# Editing a minibinder against tRNA-specific adenosine deaminase

A histidine on a helix of bacterial tRNA-specific adenosine deaminase lay at the heart of this site, flanked by tryptophan and tyrosine rings from a 64-residue minibinder. All structures and binding outcomes were computed, and none was tested experimentally.

Target: MKEQLQATSISQKDTFWMKHALALAQEAAQKGEVPVGAIVVYKDTIIGAAHNLRETHQDPIAHAEILAIKQASDHLGSWRLENCTLYVTLEPCPMCSGALWLSRIERCVFGCRDPKSGFLGSISNLMDQEKLNHHYEICSGVLENECSEILRTFFRRIRERKSQKEQNKI

Starting binder: MSAYEAWSEFLRENPALRRLLYPGGPPESELERAASLDLRPSTPAGRYYRRLLRLAREARRRRR

Modelled complex:
Amino acid sequence: MKEQLQATSISQKDTFWMKHALALAQEAAQKGEVPVGAIVVYKDTIIGAAHNLRETHQDPIAHAEILAIKQASDHLGSWRLENCTLYVTLEPCPMCSGALWLSRIERCVFGCRDPKSGFLGSISNLMDQEKLNHHYEICSGVLENECSEILRTFFRRIRERKSQKEQNKI
Amino acid sequence: MSAYEAWSEFLRENPALRRLLYPGGPPESELERAASLDLRPSTPAGRYYRRLLRLAREARRRRR
Repeated sequence: MKEQLQATSISQKDTFWMKHALALAQEAAQKGEVPVGAIVVYKDTIIGAAHNLRETHQDPIAHAEILAIKQASDHLGSWRLENCTLYVTLEPCPMCSGALWLSRIERCVFGCRDPKSGFLGSISNLMDQEKLNHHYEICSGVLENECSEILRTFFRRIRERKSQKEQNKI
Repeated sequence: MSAYEAWSEFLRENPALRRLLYPGGPPESELERAASLDLRPSTPAGRYYRRLLRLAREARRRRR
């Protein structure tokens, strides 16, 4: 069976895929994880799909990007993710930006920026380092407002729960 | 199982997310394109869409 996607424009395809990353971010929020979701797409097919699991697994590197590229590698039987695109709802941190570099991924698409730890244009940009042996394409701002909104909603709820807990302790 | 069925059912059980992603109502072309995928359960895409369906069904059962 042949997979078919309507090829109208790159931004329409990127928007389509980012909605799936956002669905994963929503799942993370429902589990009390910071709501970051990521997918890896190869030949118009999802081959990795994950969300942040740092709290659930008590694992400091269980970021959505890391989990998604590991699933993609398992599927392809290769550490090389050439011709793959990673979609993630939040700008990758230094760790994830480097992991994407090591994977030889072709393209990284992200939704909203992370002023505190984003390493693809915020605090620095890994792809500006000319000496690297691989450079992936960066596309930012896809569903930026939606990606930002799910994060803002999550942290608002966390602040509300903290306030309630402090009141109940009294 | 089709991608359309899984995605549609997941969004139905997540109305805040649905309103965020589709403020003007369902985009028929996106859903129709997803529905054309023949997803086998052994593929990563098939596992992803089947996960969405399970989450939707679990959410529905909790409301009953």

Binder Trp7, Tyr48 and Tyr49 met that histidine, His20. Binder Glu30 and Arg51 formed salt bridges with target Lys19 and Glu27, respectively, and binder Ala45 made a backbone hydrogen bond to a target strand at Ile46. Every edit was made in the binder, and each mutant was built on and compared with the incumbent, the best design so far.

## 1. Phe10→Ser + Asn14→Val

With Phe10→Ser + Asn14→Val, the binder was predicted to bind far less readily. Phe10, in its first helix, had rested on target Ala23, and loop residue Asn14 had hydrogen-bonded to target Gln30. No reliable pose emerged, possibly because serine offers little nonpolar surface and valine has no hydrogen-bonding side chain.

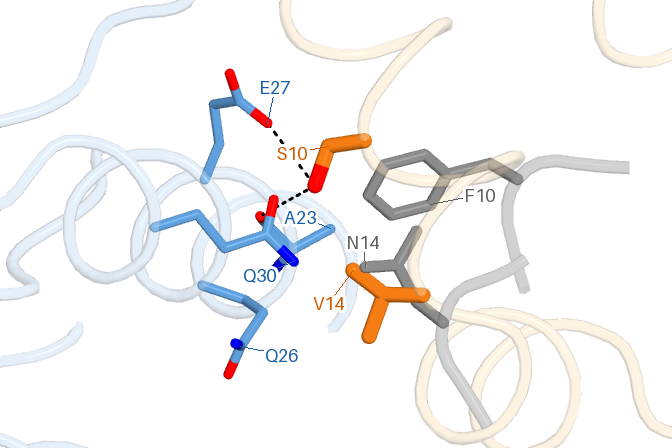
Phe10→Ser and Asn14→Val near target Ala23 and Gln30, with old side chains gray, new ones orange and target residues blue. The close-ups each come from a single predicted structure, whose polar contacts are dashed; the text goes by what most predictions agree on, which may be fewer bonds.

## 2. Leu21→Pro + Asp38→Ser

Leu21→Pro + Asp38→Ser was strongly unfavorable for modeled binding. Leu21 had lain against target Lys19, whereas loop residue Asp38 had no steady partner. The complex could not be placed confidently, perhaps because proline disturbed the second helix.

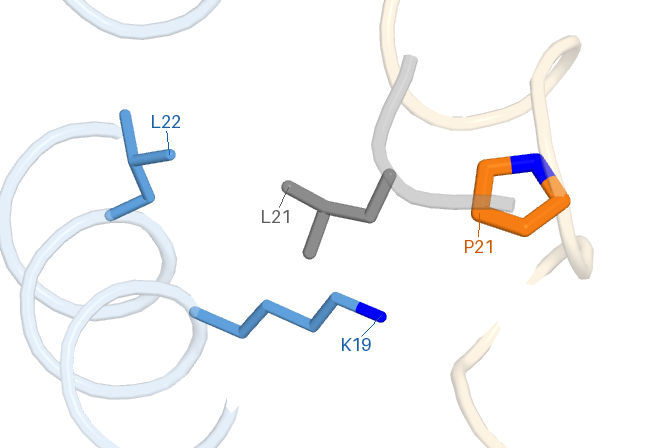
Leu21→Pro, laid onto the earlier pose, near target Lys19 and Leu22.

## 3. Leu39→Asn + Pro44→Tyr

Leu39→Asn + Pro44→Tyr decreased predicted affinity. Loop position 39 made no lasting target contact in either form. In the fourth helix, Tyr44 kept proline's contacts with target Ile47 and His75 and reached Gln71, but binder Tyr48 lost its hydrogen bond to the target His20 backbone. The bulkier ring may have shifted the helix.

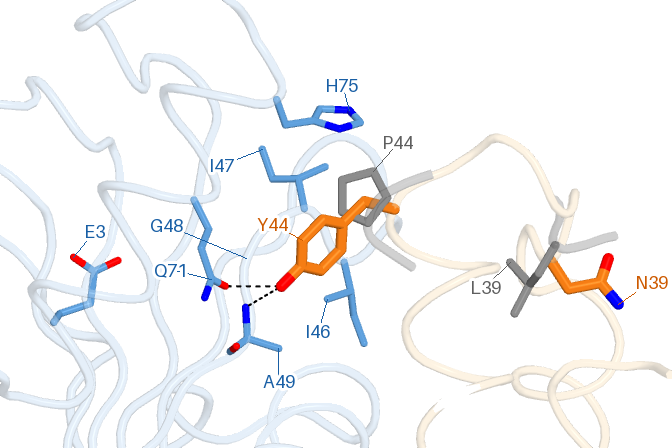
Pro44→Tyr and Leu39→Asn, with target Ile47, Gln71 and His75.

## 4. Arg12→Glu + Asn14→Phe

For Arg12→Glu + Asn14→Phe, computed affinity was higher, and this mutant became the incumbent. Phe14 traded a hydrogen bond to target Gln30 for packing on Gln26 and Gln30, whose flat amides can suit an aromatic ring. Position 12 remained without a steady partner. Binder Arg51 gained contact with target Leu24 and was no longer near the like-charged Lys31, although binder Tyr48 lost its hydrogen bond to the target His20 side chain.

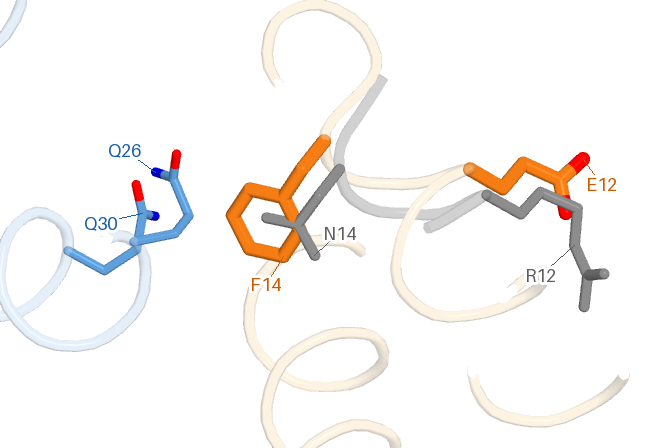
Asn14→Phe and Arg12→Glu, with target Gln26 and Gln30.

## 5. Tyr22→Gln + Leu52→Asp

The Tyr22→Gln + Leu52→Asp mutant's expected affinity fell sharply, and its pose was uncertain. Loop residue Tyr22 had covered target Lys19, while Leu52, in the fourth helix, had only grazed target Ala23. Losing the ring or placing a charge in nonpolar surroundings could each have been responsible.

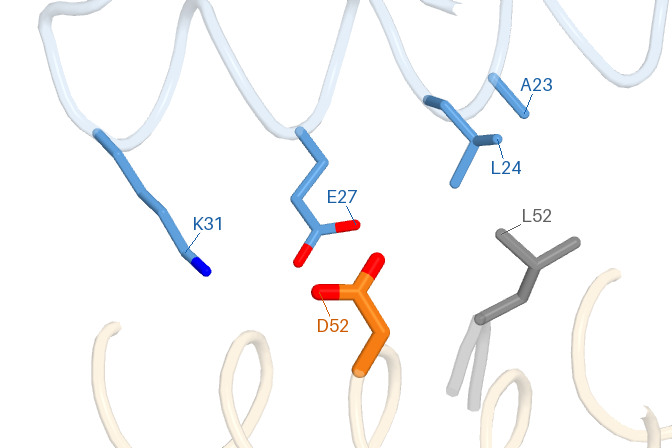
Leu52→Asp, laid onto the earlier pose, near target Ala23, Leu24 and Glu27.

## 6. Leu20→Lys + Arg33→Phe

Carrying Leu20→Lys + Arg33→Phe, the binder was predicted to bind less readily. Leu20, in the second helix, had spanned target Glu146 and Glu149; lysine formed a salt bridge with Glu149 but left Glu146. Arg33, in the third helix, had leaned on target Lys13 and Phe16 despite sharing the lysine's charge. Phenylalanine removed that repulsion and added target Trp17 and Asp44. These mostly attractive changes did not explain the decline.

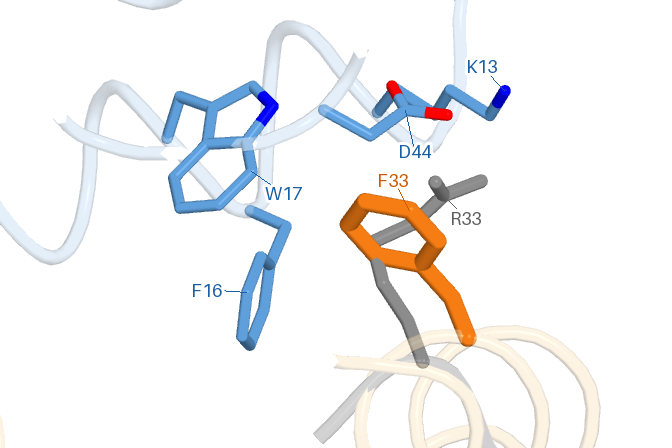
Arg33→Phe with target Lys13, Phe16, Trp17 and Asp44.

## 7. Leu17→Tyr + Leu21→Asp

Leu17→Tyr + Leu21→Asp proved highly unfavorable in the predictions, yielding no dependable pose. These second-helix leucines had contacted target Gln26 and Lys19, respectively. Aspartate might have paired with the lysine, but the result suggested a need for nonpolar packing there, crowding by tyrosine, or both.

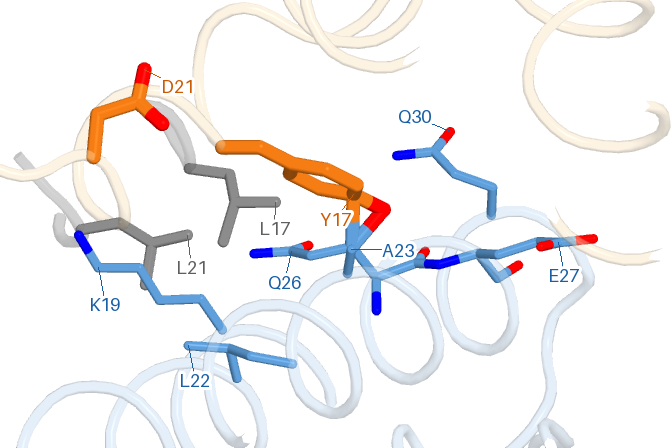
Leu17→Tyr and Leu21→Asp near target Lys19, Ala23 and Gln26.

## 8. Phe10→Leu + Tyr22→Asp

Phe10→Leu + Tyr22→Asp greatly decreased modeled affinity. The edits removed the rings resting on target Ala23 and Lys19, and no convincing complex formed. Aspartate complements lysine's charge but is poorly suited to covering its hydrocarbon stem.

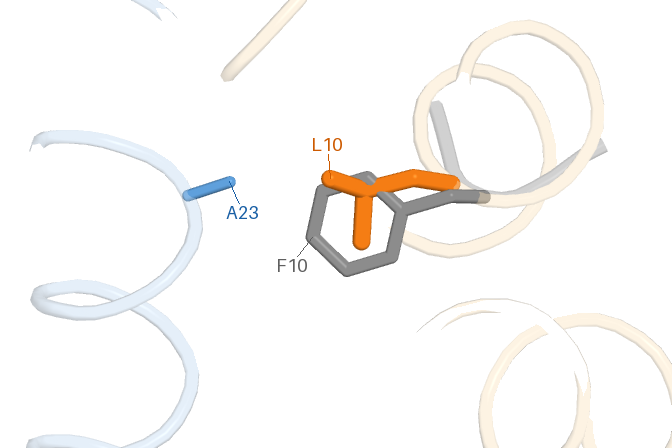
Phe10→Leu near target Ala23.

## 9. Arg33→Val + Arg51→Leu

For Arg33→Val + Arg51→Leu, predicted affinity was much lower and the pose unresolved. Arg51, in the fourth helix, had combined packing on target Leu24, a salt bridge to Glu27 and a hydrogen bond to the Ala49 backbone. Leucine could supply neither polar interaction, a plausible cost, although valine also shortened the side chain facing target Lys13 and Phe16.

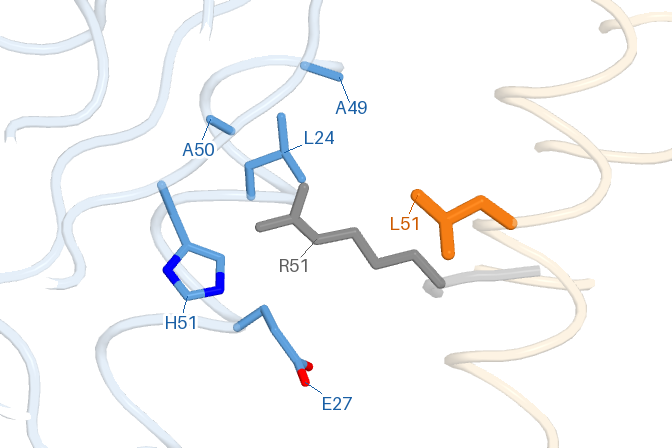
Arg51→Leu near target Leu24, Glu27 and Ala49.

## 10. Leu20→Tyr + Arg33→Leu

The Leu20→Tyr + Arg33→Leu mutant's computed affinity dropped steeply. Tyr20 still lay on target Glu146 and Glu149. Leu33 kept target Phe16 and exchanged Lys13 for Trp17, while the backbone of binder Leu21 gained a hydrogen bond to target Lys19. Nothing here clearly accounted for so large a loss.

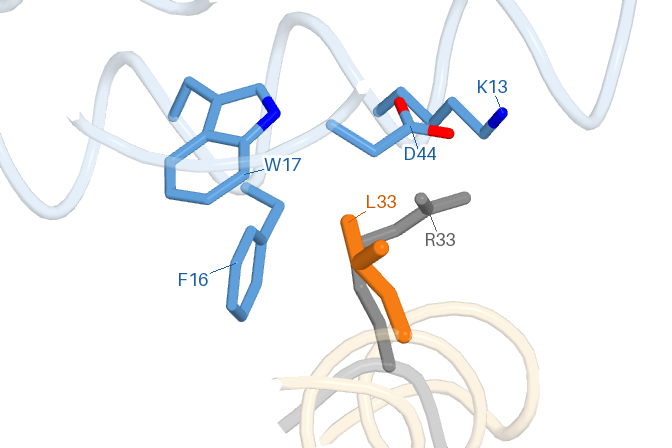
Arg33→Leu with target Lys13, Phe16 and Trp17.

## 11. Phe10→Leu + Tyr22→Phe

With Phe10→Leu + Tyr22→Phe, the binder was expected to bind about as before, and the incumbent stayed. Leu10 only brushed target Ala23, Phe22 retained the packing on target Lys19, and binder Leu21 gained a backbone hydrogen bond to that lysine. Mutant 8 had shared Leu10, which pointed to Asp22 as its liability. The ring at position 22 apparently mattered more than the hydroxyl.

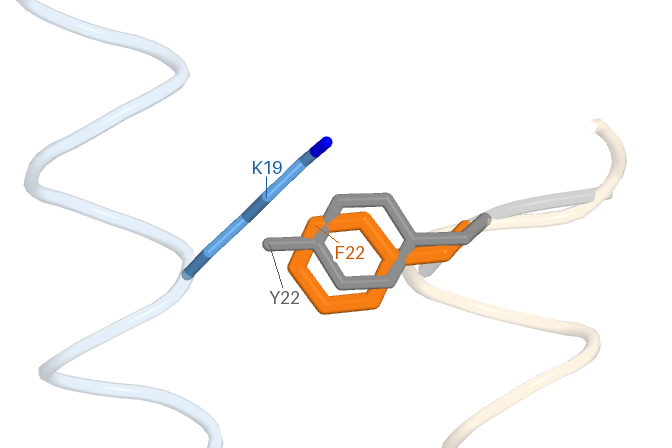
Tyr22→Phe beside target Lys19.

## 12. Leu17→Asn + Leu37→Ala

Leu17→Asn + Leu37→Ala was markedly unfavorable for predicted binding and left the pose in doubt. Leu17 had contacted target Gln26, and loop residue Leu37 had skimmed target Trp17 and Asp44. Both edits removed nonpolar surface, which may have supported the binder's fold as well as its interface.

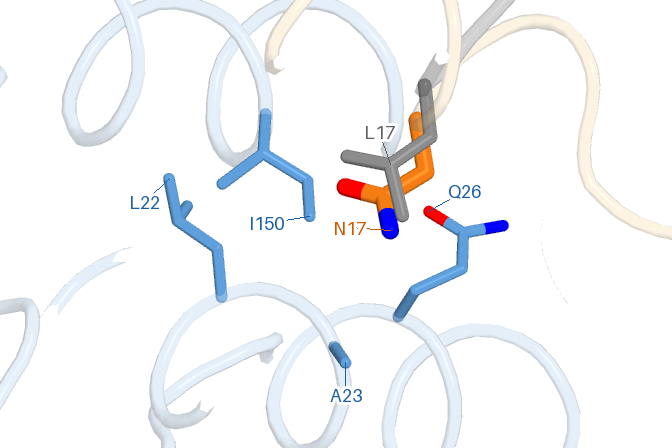
Leu17→Asn near target Leu22, Ala23 and Gln26.

## 13. Arg33→Glu + Leu55→Arg

Arg33→Glu + Leu55→Arg decreased computed affinity substantially. Glu33 formed no salt bridge with target Lys13 and scarcely reached Phe16. In the fourth helix, Arg55 kept leucine's packing on target Glu27 and added a salt bridge, but approached the positive Lys31. Lost packing and new repulsion may have outweighed that bridge and a new hydrogen bond from binder Arg51 to target His51.

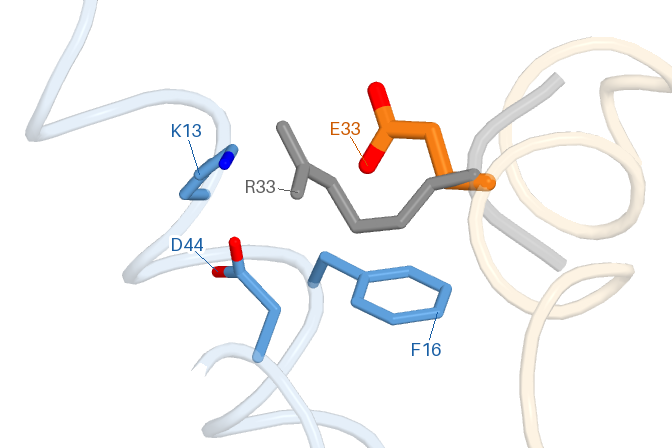
Arg33→Glu with target Lys13, Phe16 and Asp44.

## 14. Phe10→Leu + Leu55→Asn

For Phe10→Leu + Leu55→Asn, modeled affinity was far lower. Leu10 lost steady contact with target Ala23, and Asn55 replaced packing on target Glu27 with a hydrogen bond. Binder Leu17 and Leu52 picked up those respective partners, but binder Glu30 left target Phe16 and binder Arg51 left target Leu24 and the Ala49 backbone. Since mutant 11 had tolerated Leu10, Asn55 was the likelier cause.

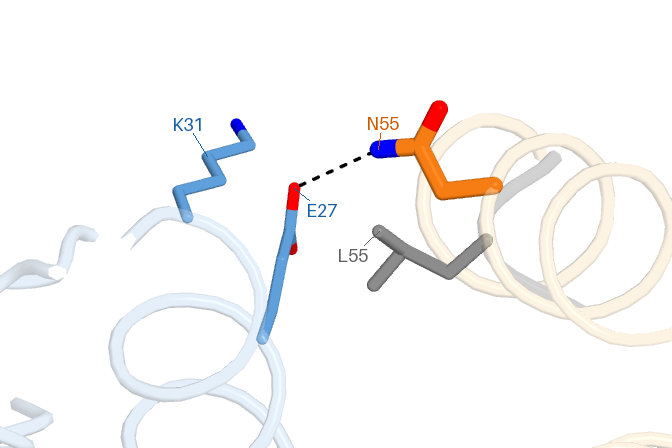
Leu55→Asn with target Glu27 and Lys31.

## 15. Phe10→Tyr + Arg33→Gln

The Phe10→Tyr + Arg33→Gln mutant's predicted affinity decreased. Gln33 preserved packing on target Lys13 and Phe16 without the repulsion, but Tyr10 hardly met target Ala23. Binder Phe14 came off target Gln26 and Gln30, binder Tyr48 lost its bond to the target His20 backbone, and binder Arg51 neared target Lys31. This rearrangement seemingly outweighed new contacts from binder Leu17 and Leu20 to target Ala23 and Ile150.

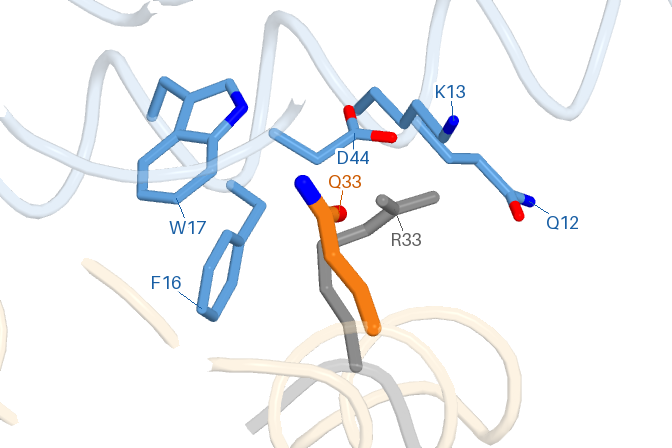
Arg33→Gln with target Lys13 and Phe16.

## 16. Ser29→Glu + Ala45→Gln

Bearing Ser29→Glu + Ala45→Gln, the binder was predicted to bind more readily and became the incumbent. Both small residues had made only glancing contact in the previous incumbent. Glu29, in the third helix, hydrogen-bonded to target Gln12. Gln45, in the fourth, packed on target Thr45 and Ile46 and bonded to the Ile46 backbone through both main chain and side chain. Binder Leu37 also reached target Phe16. Longer polar side chains apparently bridged gaps, though their contributions were not separated.

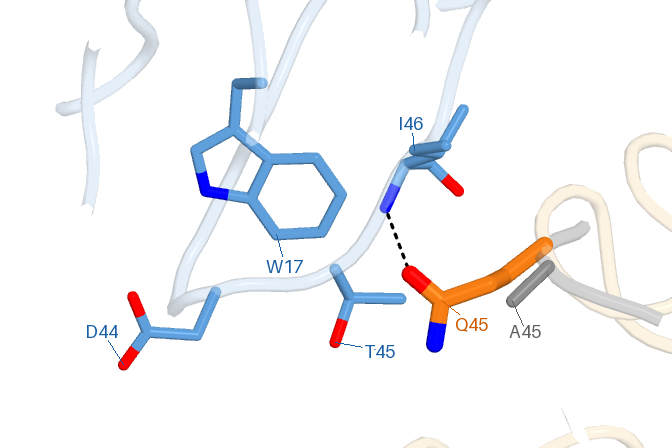
Ala45→Gln with target Thr45 and Ile46.

## 17. Phe10→Thr + Tyr49→Gln

Phe10→Thr + Tyr49→Gln was very unfavorable for modeled binding, with no trustworthy pose. Tyr49, in the fourth helix, had both packed against and hydrogen-bonded to target His20. Glutamine can hydrogen-bond but lacks the ring, while threonine offers target Ala23 less cover than phenylalanine. Either loss could have mattered.

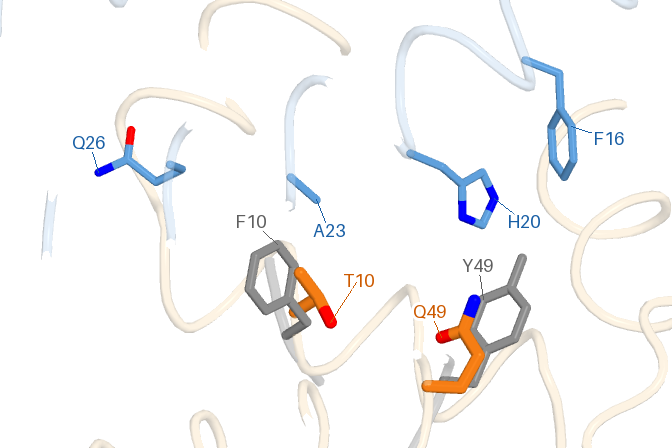
Tyr49→Gln and Phe10→Thr near target His20 and Ala23.

## 18. Ala34→Leu + Ser36→Arg

Ala34→Leu + Ser36→Arg increased predicted affinity, and both third-helix edits were kept. Leu34 contacted target Phe16 as alanine had, plausibly covering more of the ring. Position 36 had no steady partner before or after, and binder Leu21 gained contact with target Leu22.

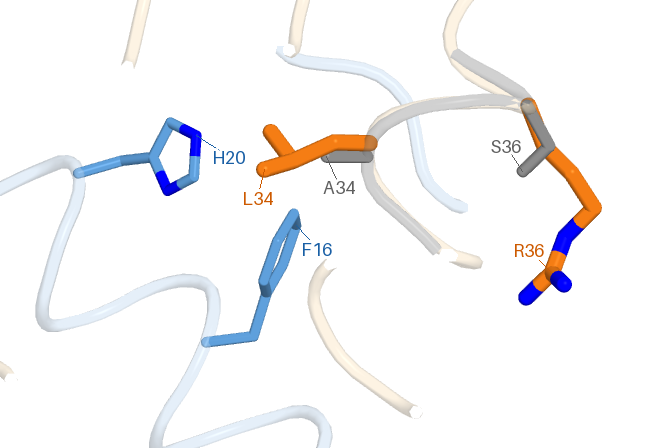
Ala34→Leu and Ser36→Arg, with target Phe16 and His20.

## Final design and the target's preferences

Mutant 18 was the best overall, combining Arg12→Glu + Asn14→Phe + Ser29→Glu + Ala34→Leu + Ser36→Arg + Ala45→Gln. Its interface was confidently modeled, and its predicted binding far surpassed that of the starting design.

Final binder: MSAYEAWSEFLEEFPALRRLLYPGGPPEEELERLARLDLRPSTPQGRYYRRLLRLAREARRRRR

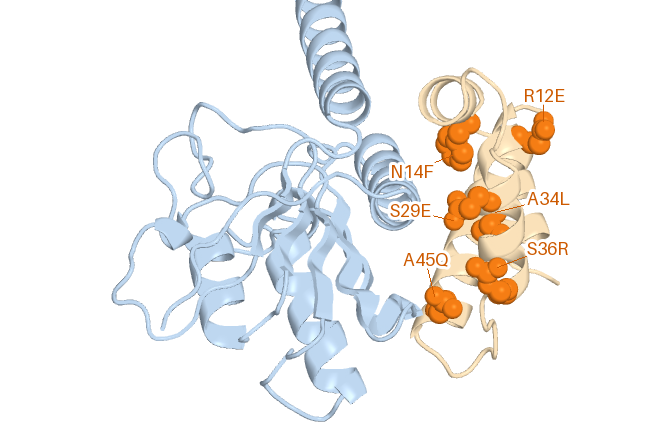
The final complex, with the target pale blue, the binder pale orange and changed side chains as orange spheres.

The predictions favored broad packing along the target helix carrying His20. Binder Trp7, Tyr48 and Tyr49 surrounded that histidine, with aromatic residues at binder positions 14 and 22 against target Gln26/Gln30 and Lys19. Phenylalanine, or possibly leucine, suited position 10. Leucines were favored at binder positions 17, 20, 21 and 55, and at 34 and 37 over target Phe16. The polar anchors were binder Glu30 to target Lys19, binder Arg51 to target Glu27 and the Ala49 backbone, and binder Gln45 to the target Ile46 backbone.

Because edits came in pairs, most single-position preferences remained inferences. Every mutant replacing binder Arg33 fared worse in the predictions, despite its proximity to target Lys13. The models also argued against proline in the second helix, small polar residues at the nonpolar contacts, and trading established packing for an apparent charge match.